Shaping a nanobody loop against a Brevundimonas nucleotidyltransferase domain

This site asks a binder to satisfy acidic side chains, arginines and exposed hydrophobic groups all within one patch of helices and strands. The target is a polymerase beta nucleotidyltransferase domain-containing protein from Brevundimonas, and the binder is a nanobody that meets it through CDR3. All structures and binding outcomes here are computed, not measured.

Target sequence: MRRAIALTRLRHLEPTLRGQGVDHLYLFGSVARDEARATSDVDVAFDVRPGASFDAFDQGRICLDLAEALGVSAVDFVERRTFSPRFAREVEPELLRVF

Starting nanobody: EVQLVESGGGLVQPGGSLRLSCAASGRTLSSYNTAWFRQAPGQEREFVAGINWDGGMILYADSVRGRFTNSRDNSKNTLYLQMNSLRAEDTAVYYCAAVPAGGIFGMRNPRLFDYWGQGTLVTVSS

The two are predicted to dock like this:
Amino acid sequence: MRRAIALTRLRHLEPTLRGQGVDHLYLFGSVARDEARATSDVDVAFDVRPGASFDAFDQGRICLDLAEALGVSAVDFVERRTFSPRFAREVEPELLRVF
Amino acid sequence: EVQLVESGGGLVQPGGSLRLSCAASGRTLSSYNTAWFRQAPGQEREFVAGINWDGGMILYADSVRGRFTNSRDNSKNTLYLQMNSLRAEDTAVYYCAAVPAGGIFGMRNPRLFDYWGQGTLVTVSS
């Protein structure tokens, strides 16, 4: 999936995602670098709004909604505050803010 | 923090079966998202199957769905991968991987995982 297409589709979801407690959304990985193949997975990171209730069911529901909206079979949907120190160092330079 | 040791690899004929085990120590796997990956020579590490920390989500790569069964036995702190109907293209080193649970839902990207076993070789000989 091309980066510009992913950004457009994800930005369209902003009101819905904010209503579910998502404060910020980012792309990372091959889509964020505009290097993805047609079958590449999409890597998405997010922040939870301070004070929002956000559990595993919310995360799972949103992951499925993102996959549907993007027309892909699977999305990795990862909360940024839970990044390990190693992962944060690798990913932060390539994070692309969606909203 | 958690240590992972795979076992059960070997040489098998096409159509055969193998069961891989991944014994964990140091921490209980019930606090981790876990997955199996494999790597054939000259290829990138490929997702095979995953189980989230509470066991509520079990995922499979399309290439193995219906042939492989991923499971976790928390009382033995061990992951299992039952591999049936093996094919030549399943030949690879198989790795188990883990990352502490904490809101991470992605299990397909190997970059998400902090802890890895040493790998166990599966060879499917035609």

Numbering runs sequentially along each chain, with no antibody scheme. Residues numbered above 100 belong to the nanobody's CDR3, and lower numbers to the target. Each variant is built on the working design, the best so far, and compared with it.

L112F enlarges a leucine that rests against the target's D76, V78 and F87. The model expects binding to fall. No reliable pose emerges, so the new contacts are unknown, but a rigid ring may fit this space less well than leucine does.

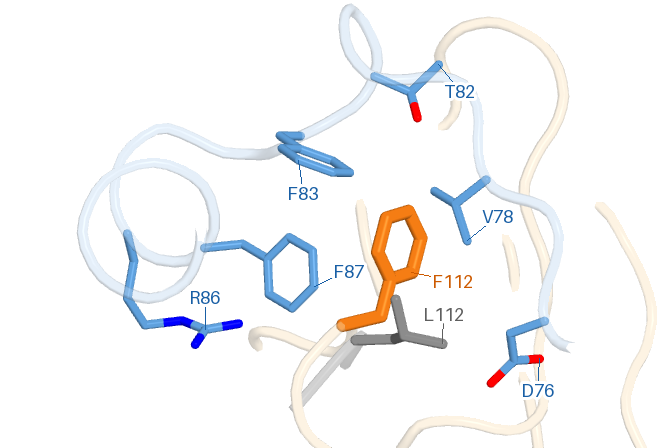
L112F near target D76, V78 and F87, with the old side chain gray, the new one orange and target residues blue. Each close-up shows one of several predicted models, with close polar atoms joined by dashes; some don't hold up in repeat predictions, and the text doesn't count them.

F105Y and G106D come together. F105 lies against target Q59, G60 and C63 and makes a backbone-to-backbone hydrogen bond with F77, while G106 only grazes D76 and V78. The predicted complex appears far less stable than the working design's, and its pose is uncertain. An aspartate beside D76 could be repelled, or the tyrosine hydroxyl could lack room, and the pair cannot tell us which.

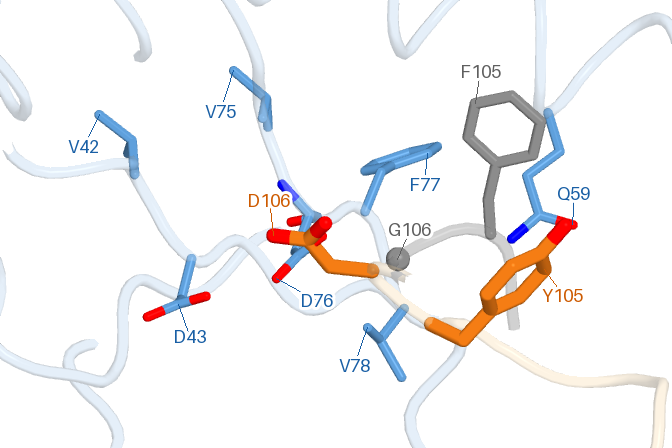
F105Y and G106D laid onto the earlier pose, near target Q59, D76, F77 and V78.

R111P replaces an arginine that forms salt bridges with target E90 and E94, hydrogen bonds to E90's backbone and leans on F87. It also makes a backbone hydrogen bond to R86 and sits near the like-charged R33. The complex is predicted to form much less readily, with no dependable pose. Proline offers no charge to the glutamates and may also distort the loop.

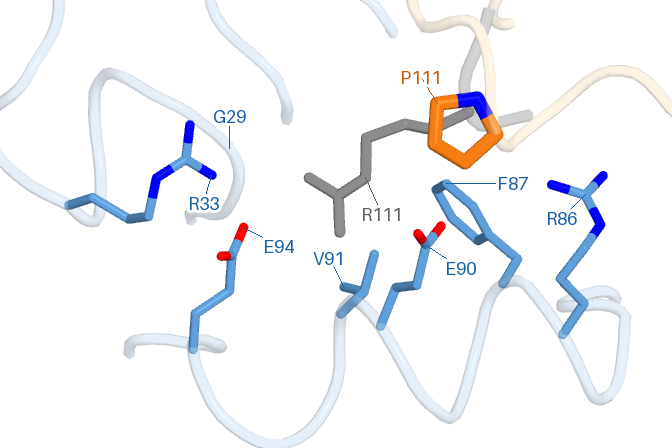
R111P near target R33, R86, F87, E90 and E94.

G102A and I104V change a glycine with no steady target contact and an isoleucine that presses on target V78. The model expects binding to rise sharply, and this becomes the working design. A102 just brushes T82, V104 stays on V78, and G103 gains a backbone-to-backbone hydrogen bond with E79, although R108 loses contact with A74 and R111 with F87. Alanine may stiffen the loop and valine may let it settle closer, but this variant cannot divide the credit.

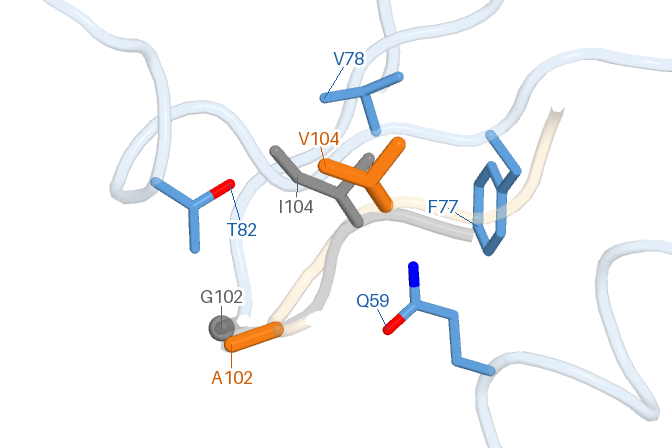
G102A and I104V near target Q59, F77, V78 and T82.

N109F changes an asparagine that hydrogen bonds to target D43. The modelled complex looks much less stable than the working design's and has no clear pose. The likely cost is trading a hydrogen-bond donor for a bulky, nonpolar ring beside a carboxylate.

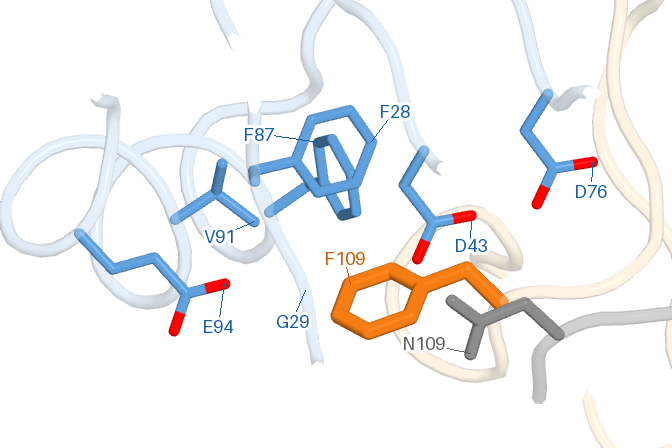
N109F near target F28, D43 and D76.

G103F adds a ring to the glycine whose backbone bonds to target Q59 and E79. In the prediction, the complex forms far less readily. The binder cannot be placed reliably, perhaps because such a close backbone approach leaves no room for a side chain.

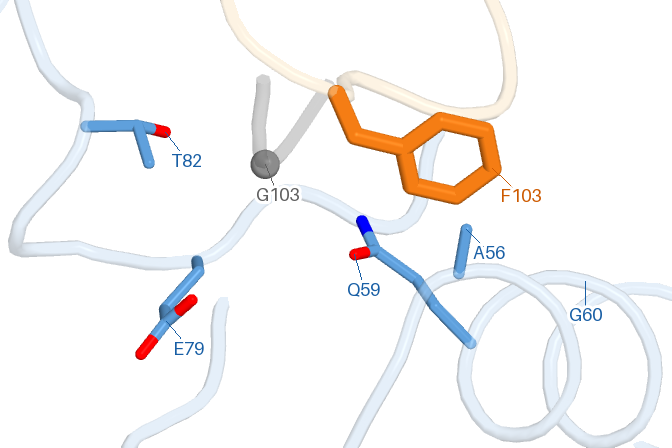
G103F near target Q59, E79 and T82.

V104Q and N109H alter the valine on target V78 and the asparagine bonded to D43. The model expects binding to fall steeply and offers no trustworthy pose. Glutamine makes a hydrophobic contact polar, and histidine may miss asparagine's bonding geometry, so either could be responsible.

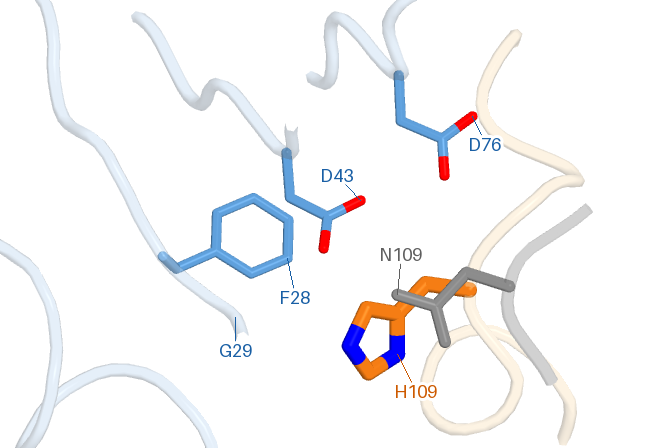
N109H near target F28, G29, D43 and D76.

R111K keeps the positive charge of the arginine that pairs with target E90 and E94. The predicted complex appears far less stable than the working design's. Lysine retains the backbone bond to R86 and remains near R33, but loses both salt bridges and the bond to E90's backbone. Charge alone seems insufficient: arginine's longer reach and broad guanidinium group probably let it serve several partners at once.

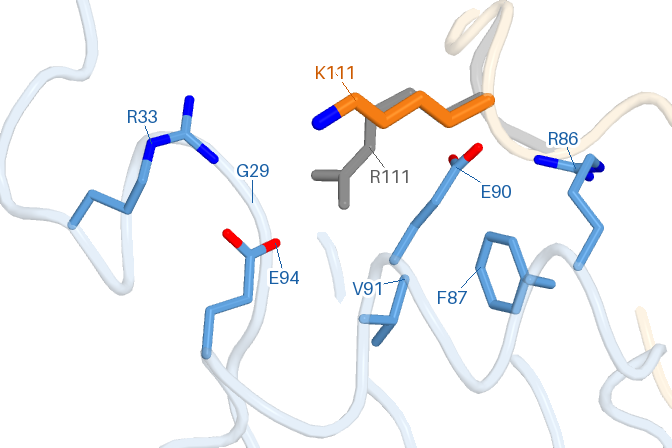
R111K near target R33, R86, E90 and E94.

F105I replaces the ring lying on target Q59, G60 and C63, at the position whose backbone pairs with F77. The complex is predicted to form more readily, and the swap joins the working design. Isoleucine keeps Q59, C63 and the F77 bond while giving up G60. No added contact explains the gain, though a compact, beta-branched residue may suit this strand-like backbone pairing.

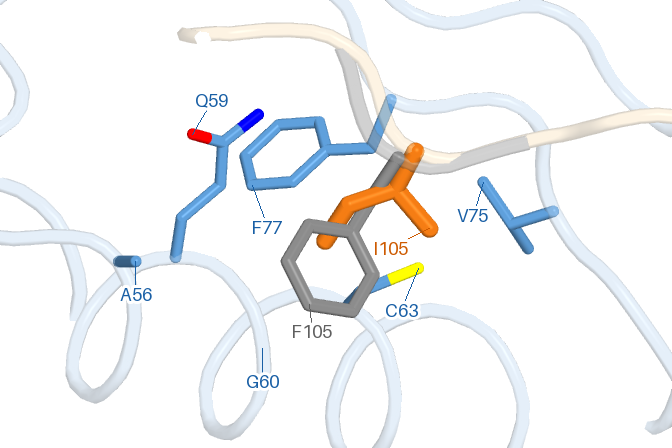
F105I near target Q59, G60, C63 and F77.

G103R puts a long, positive side chain on the glycine bonded to target Q59 and E79. The model expects binding to drop heavily, with the pose left unresolved. Any attraction to E79 apparently fails to make up for losing glycine's small size or backbone freedom.

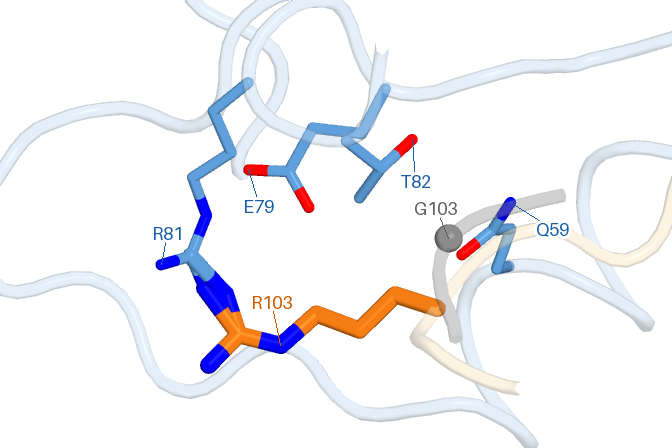
G103R near target Q59, E79, R81 and T82.

G103K and R111Y change both that glycine, with its bonds to Q59 and E79, and the arginine bridging target E90 and E94. The modelled complex appears much less stable than the working design's, and no convincing pose is found. Lysine may crowd the backbone contact and tyrosine cannot form the salt bridges, but their separate costs are unknown.

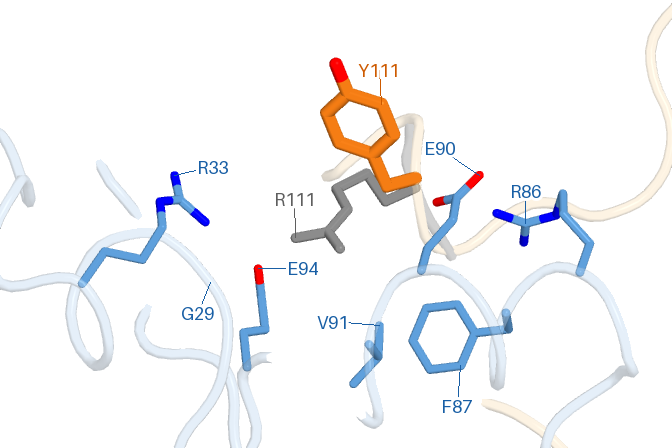
R111Y laid onto the earlier pose, near target R86, E90 and E94.

D114N neutralizes an aspartate that hydrogen bonds to target S84 and forms a salt bridge with R86. The complex is predicted to form far less readily, without a settled pose. Asparagine is nearly the same size and can still hydrogen bond, which points to the negative charge as what matters.

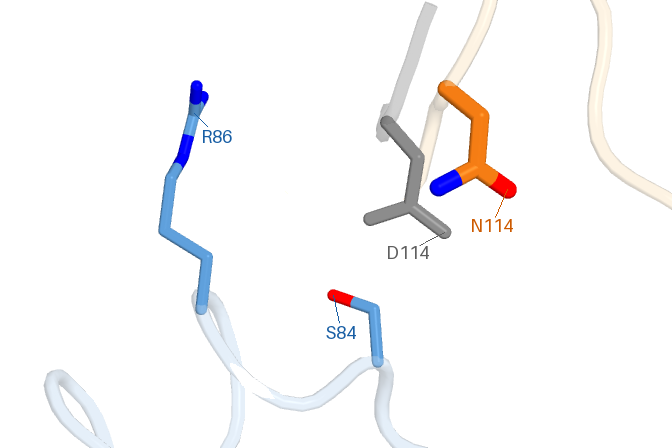
D114N near target S84 and R86.

V104I restores the starting isoleucine where valine touches target V78, now with A102 and I105 in place. The model expects binding to fall sharply. The loop shifts: I104 lies against F54, D55 and Q59 and makes backbone bonds to E79 and T82. A102 leans on T82, I105 gains a backbone bond to Q59 and R108 regains A74, but G103 loses both backbone bonds and I105 leaves C63. One extra carbon seems to push the loop into a poorer arrangement despite the new contacts. This supports a role for valine in the earlier paired gain.

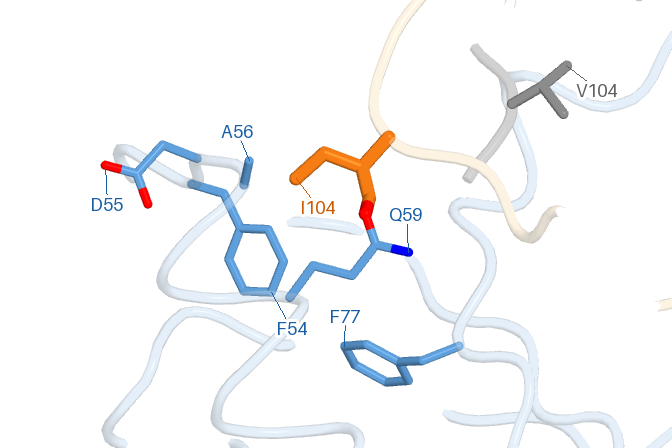
V104I with the old binder laid onto the new pose, near target F54, D55 and Q59.

R108A and N109L replace an arginine resting against target D41 and the asparagine bonded to D43. The predicted complex looks far less stable than the working design's, and its pose is unclear. Both swaps remove polar groups beside aspartates, a plausible cause that cannot be pinned on either alone.

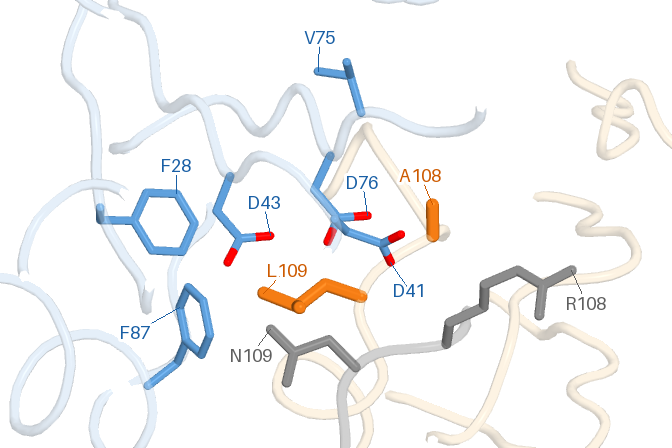
R108A and N109L near target D41, D43 and D76.

G103L and D114H alter the glycine bonded to target Q59 and E79 and the aspartate held by S84 and R86. In the model, the complex forms much less readily and has no reliable pose. Crowding at 103 and loss of the charge at 114 could each account for this, in line with the single swaps at those positions.

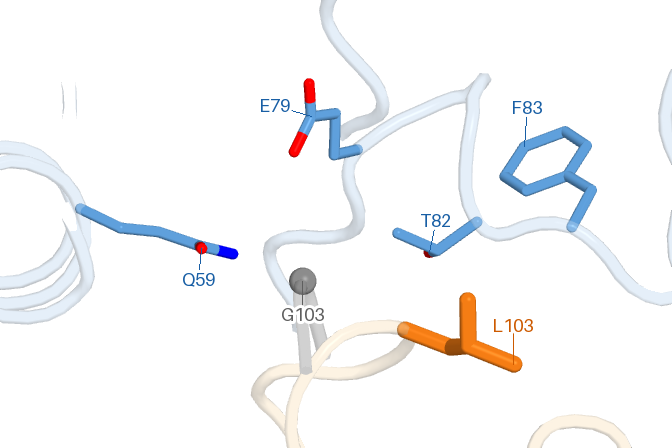
G103L laid onto the earlier pose, near target Q59, E79 and T82.

R111H and F113E change the arginine paired with target E90 and E94 and a phenylalanine that makes a backbone hydrogen bond to R86. The model expects binding to fall a long way and cannot place the binder with confidence. Histidine is short and mostly neutral, so it probably cannot bridge the glutamates. The effect of E113 is not separable.

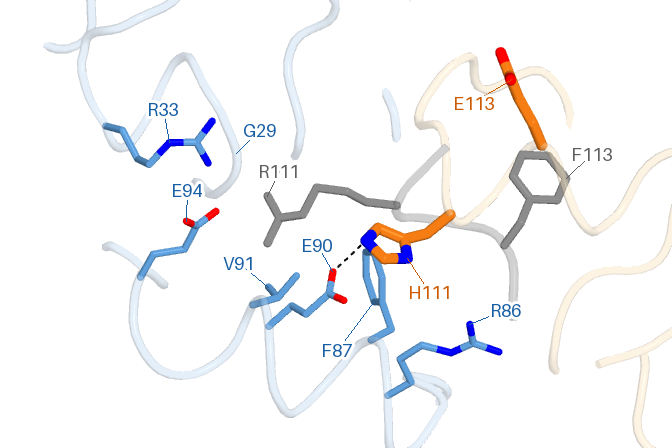
R111H and F113E near target R86, F87, E90 and E94.

The best design overall carries G102A, I104V and F105I. It is predicted to bind far better than the starting nanobody, with a confidently modelled interface.

Final nanobody: EVQLVESGGGLVQPGGSLRLSCAASGRTLSSYNTAWFRQAPGQEREFVAGINWDGGMILYADSVRGRFTNSRDNSKNTLYLQMNSLRAEDTAVYYCAAVPAAGVIGMRNPRLFDYWGQGTLVTVSS

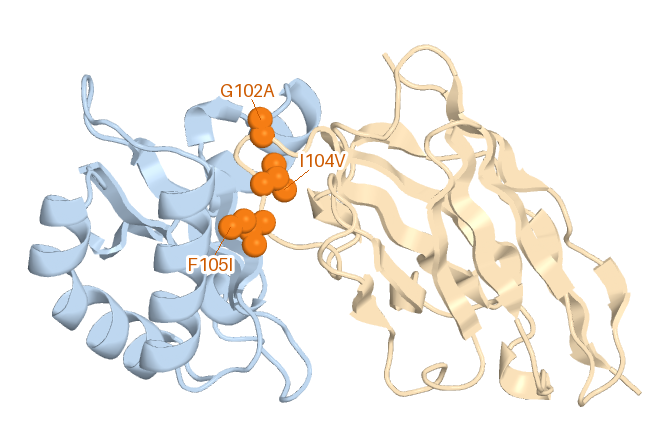
The final complex, with the target pale blue, the binder pale orange and the side chains that differ from the start as orange spheres.

For this target, the predictions favor a compact stretch of CDR3 whose backbone can bond to Q59, F77 and E79. That means glycine at 103, valine at 104 against V78, and isoleucine at 105 against Q59 and C63. Alanine at 102 accompanies these but is never tested alone. Leucine is preferred to phenylalanine at 112, beside D76 and F87.

The polar contacts appear to need specific partners: asparagine at 109 for D43, arginine at 111 for E90 and E94, and aspartate at 114 for S84 and R86. R108 and F113 also touch the target, though neither is changed in isolation. The predictions argue against large side chains at 103, extra bulk at 104 or 109, and even conservative substitutes for the residues that make the salt bridges.